# Designing a nanobody against an iron-sulfur cluster biosynthesis protein

Target, an iron-sulfur cluster biosynthesis family protein from Bacillaceae: MNIQITKSAFSELSNRSNTFLDNYLSLKYDIDGCGCVVSGVIHLVEVELTEIEESLVLAKSNLPNVKVVYERQYEWVYDDDMLIDYESKVNSFILKSSNQIFNPRMKFIQEG

Starting nanobody, numbered sequentially along the chain: EVQLVESGGGLVQAGGSLRLSCVASGILTDDTIMAWYRQPPGNERDWVATIVGRNTLYADSVKGRFTVSRDNAKNTLYLQMNSLEPEDTATYYCWDFEPDIWGQGTLVTVSS

Predicted structure:
């Protein structure tokens, strides 16, 4: 997976977190109470990792020190080329590709 | 087009100080996202510090010793490096998020 982070998304991440460049950003596919694996919701989660576990895959970021991981078991959810954007008018991150919008209102969560 | 030129590198004894400059050919504004990176000999580039709008972000290894700043009137990004250690020896690069360009680097050597 290649992931592009836009200027607006980077700026908003820096407003919300002063640690995200030291940590990992994880795309987490959350399967809510319906239990339907194809209707999960993707969150962007800042996580502290000392090593990348086998359950995680490191994406190739357009930014040199932004480390993005995603869950191996949910690799089928994503396209090869992904984009994280931010829309200030609705105060939300956007996860999309050239083919589709994966989450137009993606939450950013800091796991402390 | 847009170019970044670093200067101010050199040989310094441990405990010493240096100030690096990065002159941008473009206009710097409060929306500018710029960063300093460094590449120690035989290693990959490591993130050092970022300025984004009103925020500054620092790698843990340089917090309290390094200060990034921007002079928009001079189109210049600075890195003030204090209490230098031999581990700070690297080629220091200036980076501009948009249009995603790098300077040619300036070598800093810290002798014990």
């Amino acid at each position: 997976m290649n992931i592009q982070i836009t200027k607006s998304a980077f700026s908003e991440l820096s407003n919300r977190s002063n640690t995200f460049l030291d940590n990992y950003l994880s795309l987490k596919y959350d399967i809510d109470g319906c239990g339907c694996v194809v209707s999960g919701v993707i969150h962007l989660v800042e996580v502290e990792l000392t090593e990348i576990e086998e359950s995680l895959v490191l994406a190739k970021s357009n930014l040199p020190n932004v480390k993005v991981v995603y869950e191996r078991q949910y690799e089928w959810v994503y396209d090869d080329d992904m984009l994280i954007d931010y829309e200030s008018k609705v105060n939300s991150f956007i996860l999309k590709s050239s083919n589709q919008i994966f989450n137009p209102r993606m939450k950013f969560i800091q796991e402390g | 087009e847009v170019q970044l030129v670093e200067s101010g590198g050199g040989l310094v004894q441990a405990g010493g100080s240096l100030r690096l400059s990065c002159v941008a050919s473009g206009i710097l504004t409060d929306d500018t996202i710029m960063a300093w990176y460094r590449q120690p000999p035989g290693n990959e580039r490591d993130w050092v510090a970022t300025i984004v709008g009103r925020n500054t972000l620092y790698a843990d290894s340089v917090k309290g010793r390094f200060t990034v700043s921007r002079d928009n009137a001079k189109n210049t990004l600075y890195l003030q490096m204090n209490s230098l250690e031999p581990e700070d020896t690297a080629t220091y690069y200036c980076w501009d998020f948009e249009p995603d360009i790098w300077g040619q680097g300036t070598l800093v050597t810290v002798s014990s």

Every structure and binding outcome here is a computed prediction, not a laboratory measurement.

## 1. T50M

Problem: Is T50M, in CDR2, predicted to compromise binding relative to the starting design?

Solution: No, it matches it. The binder's T50 rests against the target's F10, and the longer methionine reaches L21 as well. The added nonpolar contact brings no clear gain, so the start remains the working design.

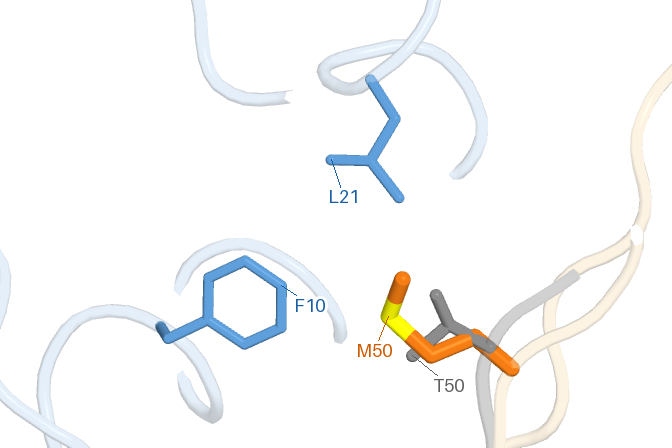
T50M beside target F10 and L21, with the old side chain gray, the new one orange and target residues blue. These views use one predicted model apiece and draw its polar contacts as dashes; the discussion ignores those that don't recur across predictions.

## 2. Y58R

Problem: Is predicted binding enhanced by Y58R in CDR2?

Solution: No, it is essentially unaltered. Arginine could pair with the target's acidic D22, but it only grazes that residue, as tyrosine does. The binder's N55 also loses its hydrogen bond to target N15. Y58 stays.

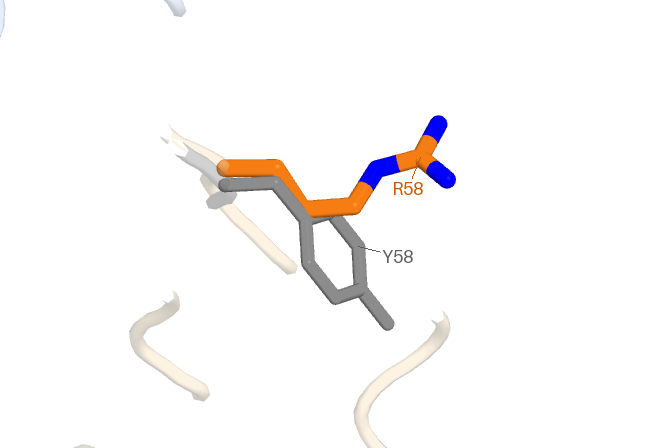
Y58R, with no target residue near enough to be drawn.

## 3. F97I

Problem: Is F97I, in CDR3, likely to strengthen binding?

Solution: No, it probably weakens it. F97 lies against target K7, F10 and L63, whereas the isoleucine candidate has no reliable pose. This suggests that a smaller, branched side chain cannot replace the broad ring, even though it is hydrophobic. F97 stays.

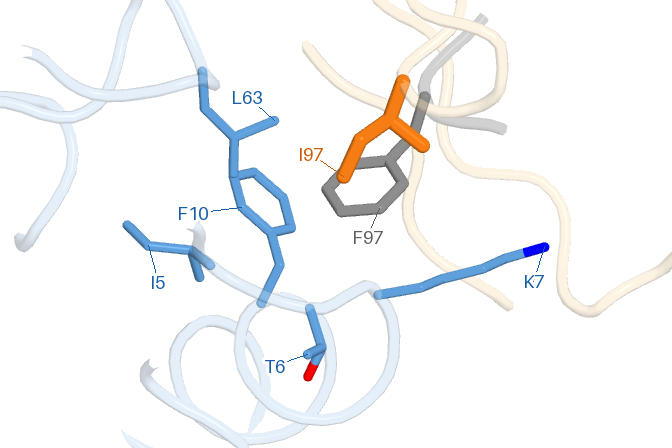
F97I among target I5, T6, K7, F10 and L63.

## 4. I33L

Problem: Does I33L, in CDR1, compromise modelled binding?

Solution: No, it matches the working design. Either isomer sits against target K7 and F10, so the exact branching seems unimportant. Elsewhere, the binder's N55 gains contact with target S14, while F97 loses F10. The substitution is not kept.

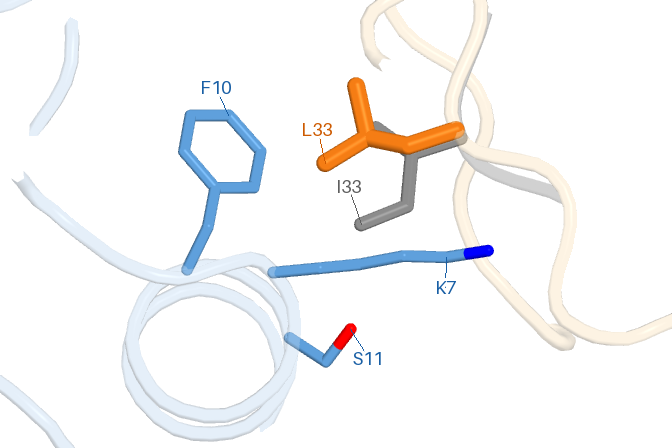
I33L near target K7, F10 and S11.

## 5. E98S

Problem: Does E98S, in CDR3, enhance predicted binding?

Solution: No, it leaves it about the same. E98 forms a salt bridge with target K7, and the short, neutral serine makes no lasting contact. In this design the bridge appears dispensable, but E98 stays.

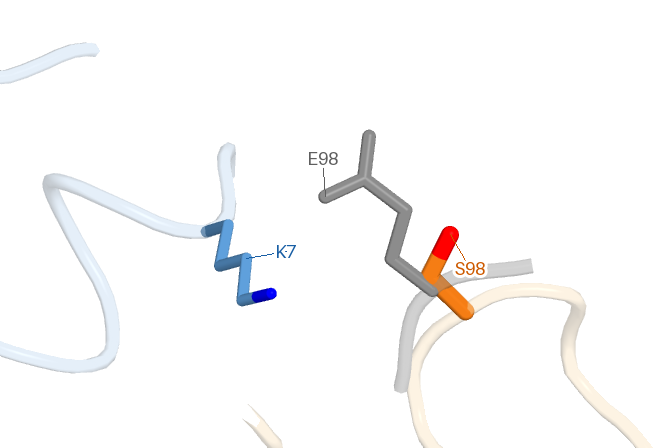
E98S beside target K7.

## 6. E98D

Problem: Is E98D, at the same CDR3 position, likely to strengthen binding?

Solution: No, it is probably neutral. Aspartate keeps the charge but is one carbon shorter, and the bridge to target K7 again disappears. The working design is unchanged.

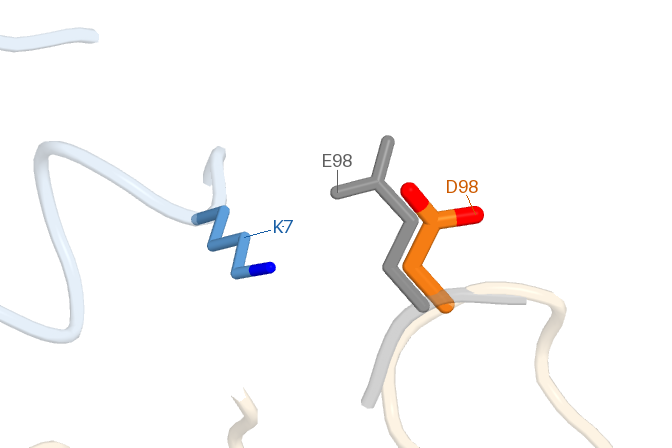
E98D beside target K7.

## 7. F97Q and E98W

Problem: Are F97Q and E98W, together in CDR3, expected to compromise binding?

Solution: Yes, severely, and the candidate cannot be placed with confidence. Polar glutamine replaces the ring that covers target K7, F10 and L63, while bulky tryptophan replaces K7's acidic partner. Losing the ring is a plausible cause, given F97I, but the two effects cannot be separated. Both are discarded.

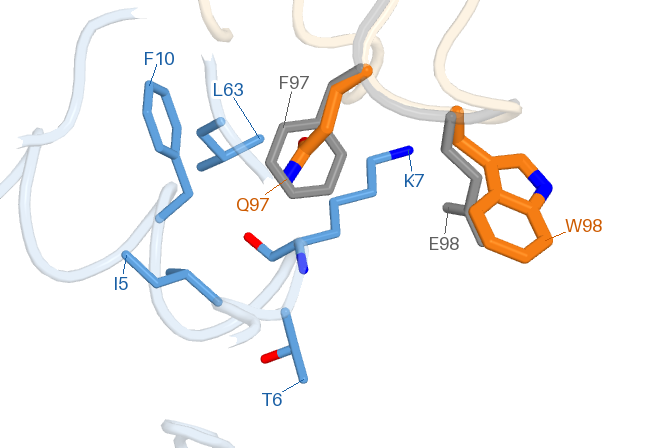
F97Q and E98W laid onto the earlier design's pose, near target K7, F10 and L63.

## 8. I33R and T50I

Problem: Is predicted binding enhanced by I33R in CDR1 with T50I in CDR2?

Solution: No, it is greatly diminished, and no dependable pose emerges. Both original residues touch target F10, and I33 also touches K7. Arginine may bring an unwelcome positive charge near that lysine, or isoleucine may fit poorly where threonine and methionine are accepted. Neither is tested alone, and neither is kept.

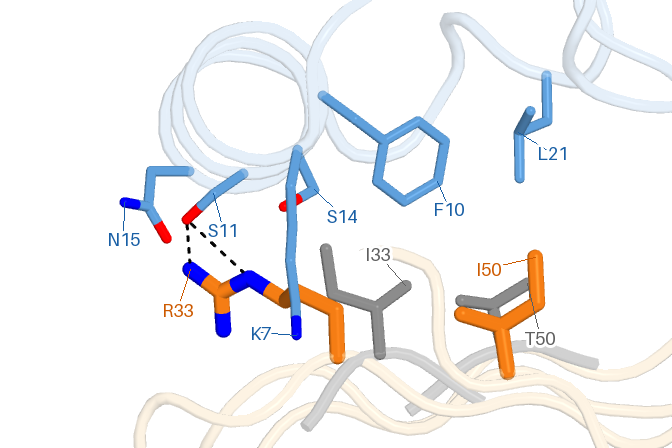
I33R and T50I with nearby target residues, including K7, F10 and L21.

## 9. D100I

Problem: Is D100I, in CDR3, likely to strengthen binding?

Solution: Yes, likely. Aspartate only brushes target N62, while isoleucine brushes both N62 and L63. The binder's framework W47 also gains contact with target D22. These contacts are modest, but a nonpolar side chain plausibly suits the neighborhood of L63 better than a charge does. This candidate becomes the working design.

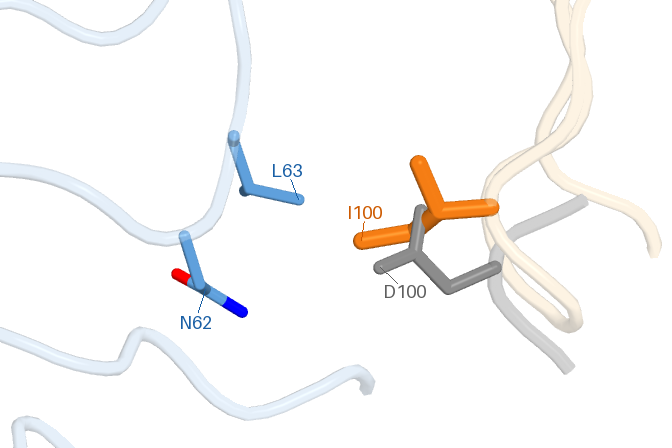
D100I beside target N62 and L63.

## 10. V52T and F97L

Problem: Do V52T in CDR2 and F97L in CDR3 compromise modelled binding?

Solution: Yes, they compromise it. V52 lies against target F10 and S11, whereas threonine just skims S14. Leucine keeps F97's partners, K7, F10 and L63, though perhaps it fits them less well. The binder's N55 gains a hydrogen bond to target N18, and W47 loses D22. The loss cannot be assigned to either substitution, and the pair is dropped.

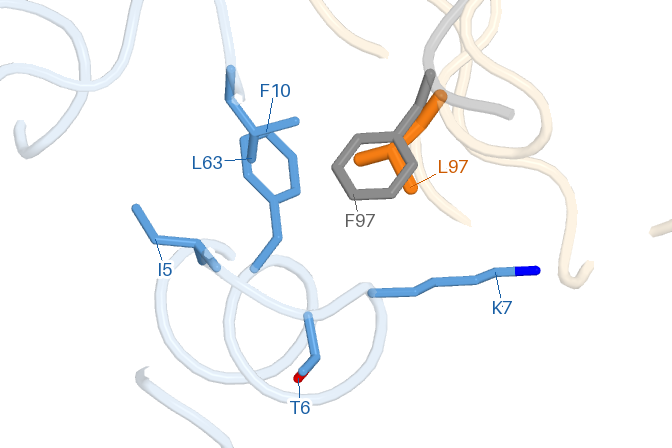
F97L among target I5, T6, K7, F10 and L63.

## 11. L57Q and F97L

Problem: Is binding expected to be enhanced by L57Q in CDR2 with F97L in CDR3?

Solution: No, it is sharply diminished, with no trustworthy pose. L57 nestles among target S14, N18, F20 and L21, a partly hydrophobic surface that may suit glutamine poorly. Because the ring against K7, F10 and L63 goes too, that remains an inference. The working design stands.

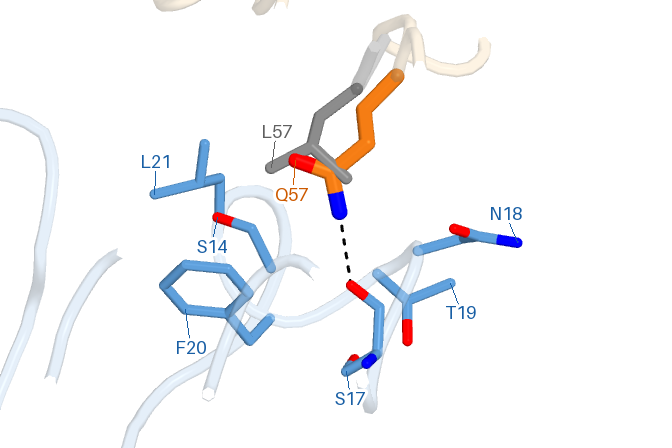
L57Q near target S14, N18, F20 and L21.

## 12. D31E, T50M, G53P and R54L

Problem: Is D31E in CDR1, with T50M, G53P and R54L in CDR2, likely to strengthen binding?

Solution: Yes, likely. E31 preserves a backbone hydrogen bond to target K7, and M50 again adds L21 to F10. P53 and L54 lightly touch target S11 and N15, respectively, where their predecessors make no stable contact. Proline may also stiffen the loop.

In the binder's framework, D46 and W47 gain hydrogen bonds to target N65 and D22, while Y37 stops leaning on N65. Contact with target S11 passes from V52 to I33. T50M alone is neutral on the starting design, and the others are not isolated, so credit goes to the set. All four enter the working design.

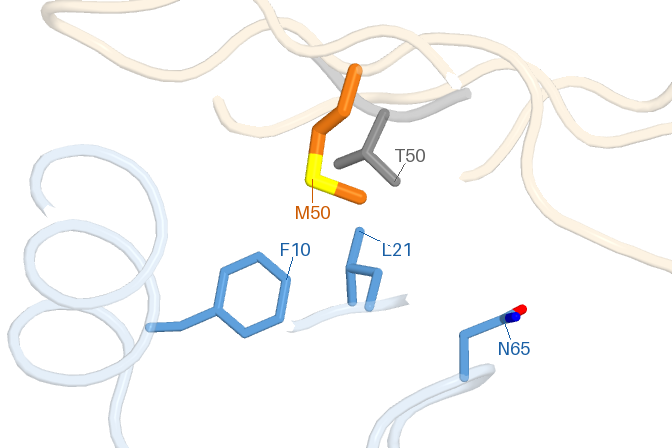
T50M near target F10, L21 and N65.

## 13. E31D, V52I, P53E and N55P

Problem: Is E31D in CDR1, with V52I, P53E and N55P in CDR2, predicted to compromise binding?

Solution: Yes, heavily, and the pose becomes uncertain. E31D restores the starting residue. Isoleucine adds bulk where V52 meets target S14, and glutamate adds charge near S11. Proline cannot reproduce N55's hydrogen bonds to target N18 and the S14 backbone. Any of these CDR2 changes could be responsible, and none of the four is kept.

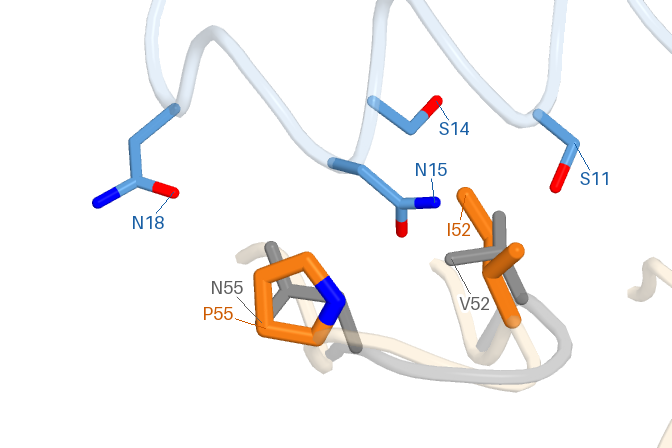
N55P and V52I near target S11, S14, N15 and N18.

## 14. E31D, M50T, P53E and F97M

Problem: Is modelled binding enhanced by E31D in CDR1, M50T and P53E in CDR2, and F97M in CDR3?

Solution: No, it is greatly diminished. D31 adds a salt bridge with target K7, and E53 hydrogen-bonds to S11. However, T50 gives up target L21, and M97 keeps K7 and L63 but loses T6 and F10. The framework hydrogen bonds to target N65 and D22 vanish, and nearby packing shifts. The new polar contacts apparently cannot offset the losses, though no single cause is isolated. The candidate is set aside.

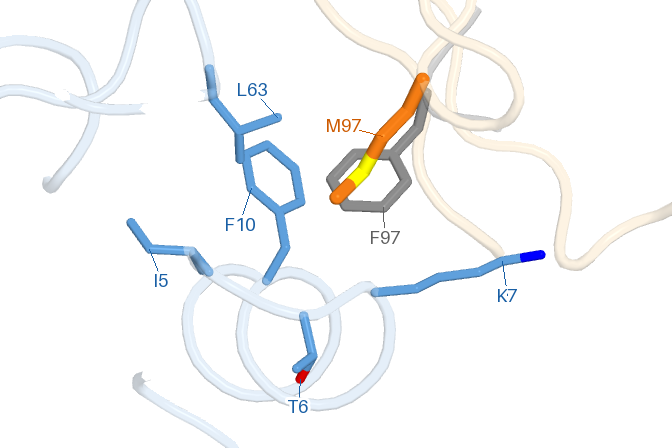
F97M among target I5, T6, K7, F10 and L63.

## 15. T32D and V52T

Problem: Are T32D in CDR1 and V52T in CDR2 likely to strengthen binding?

Solution: Yes, likely. T32 has no persistent partner, whereas aspartate forms a salt bridge with target K7. Threonine, similar in shape to valine, keeps the contact with target S14 and adds a hydrogen bond to it. The binder's L54 settles against target S11 and N15, and N55 against S14, while I33 loses S11.

V52T also appears in the weaker candidate 10, without that hydrogen bond, so its value may depend on its neighbors. The pair shares the credit and joins the working design.

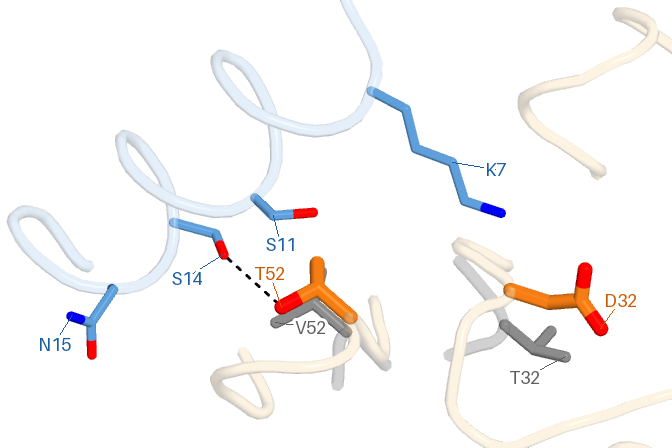
V52T and T32D near target K7, S11, S14 and N15.

## 16. E98D

Problem: Is E98D, in CDR3 of the present working design, expected to compromise binding?

Solution: Yes, severely. E98 now only grazes target K7, and aspartate has no consistent contact, a difference that hardly explains the result. Elsewhere, the binder's E31 loses its backbone hydrogen bond to K7 and I100 loses N62 and L63, although T52 gains S11. The whole interface may shift. A substitution that is neutral in candidate 6 is costly here, so E98 stays.

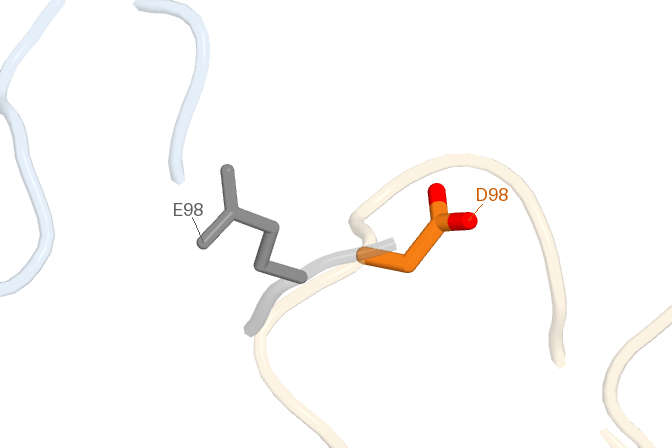
E98D, with the old binder laid onto the new pose and no target residue near enough to be drawn.

## The resulting design

Candidate 15 is the best overall, carrying D31E, T32D, T50M, V52T, G53P, R54L and D100I. It is predicted to bind far better than the start, with a confidently modelled interface.

Final sequence: EVQLVESGGGLVQAGGSLRLSCVASGILTDEDIMAWYRQPPGNERDWVAMITPLNTLYADSVKGRFTVSRDNAKNTLYLQMNSLEPEDTATYYCWDFEPIIWGQGTLVTVSS

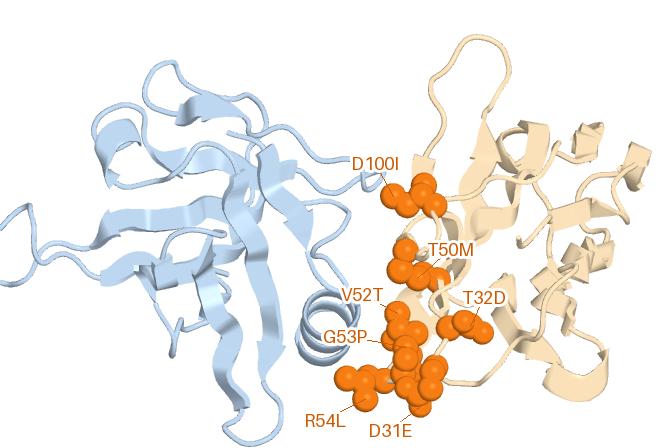
The final complex, with the target pale blue, the binder pale orange and side chains that differ from the start as orange spheres.

## What this target wants

The predictions favor nonpolar cover for the target's F10, L21, L63 and P64. The binder's aromatic F97 appears central, joined by isoleucine or leucine at 33 and by M50 around F10. W95 and W102 cover P64, and isoleucine is preferred to aspartate at 100, beside L63.

Along the target's helix, the favored design offers K7 an acidic D32 and a backbone hydrogen bond from E31. Small, polar T52 and N55 hydrogen-bond to S14, with L54 and L57 resting alongside. Framework Y37, D46 and W47 supply hydrogen bonds to target P64, N65 and D22, respectively.

The predictions argue against replacing F97, since every candidate that does so fares worse, and against shortening E98 in the final design. Arginine at 33, isoleucine at 50 or 52, glutamate at 53, proline at 55, glutamine at 57 and tryptophan at 98 also warrant caution, though each appears only in combinations.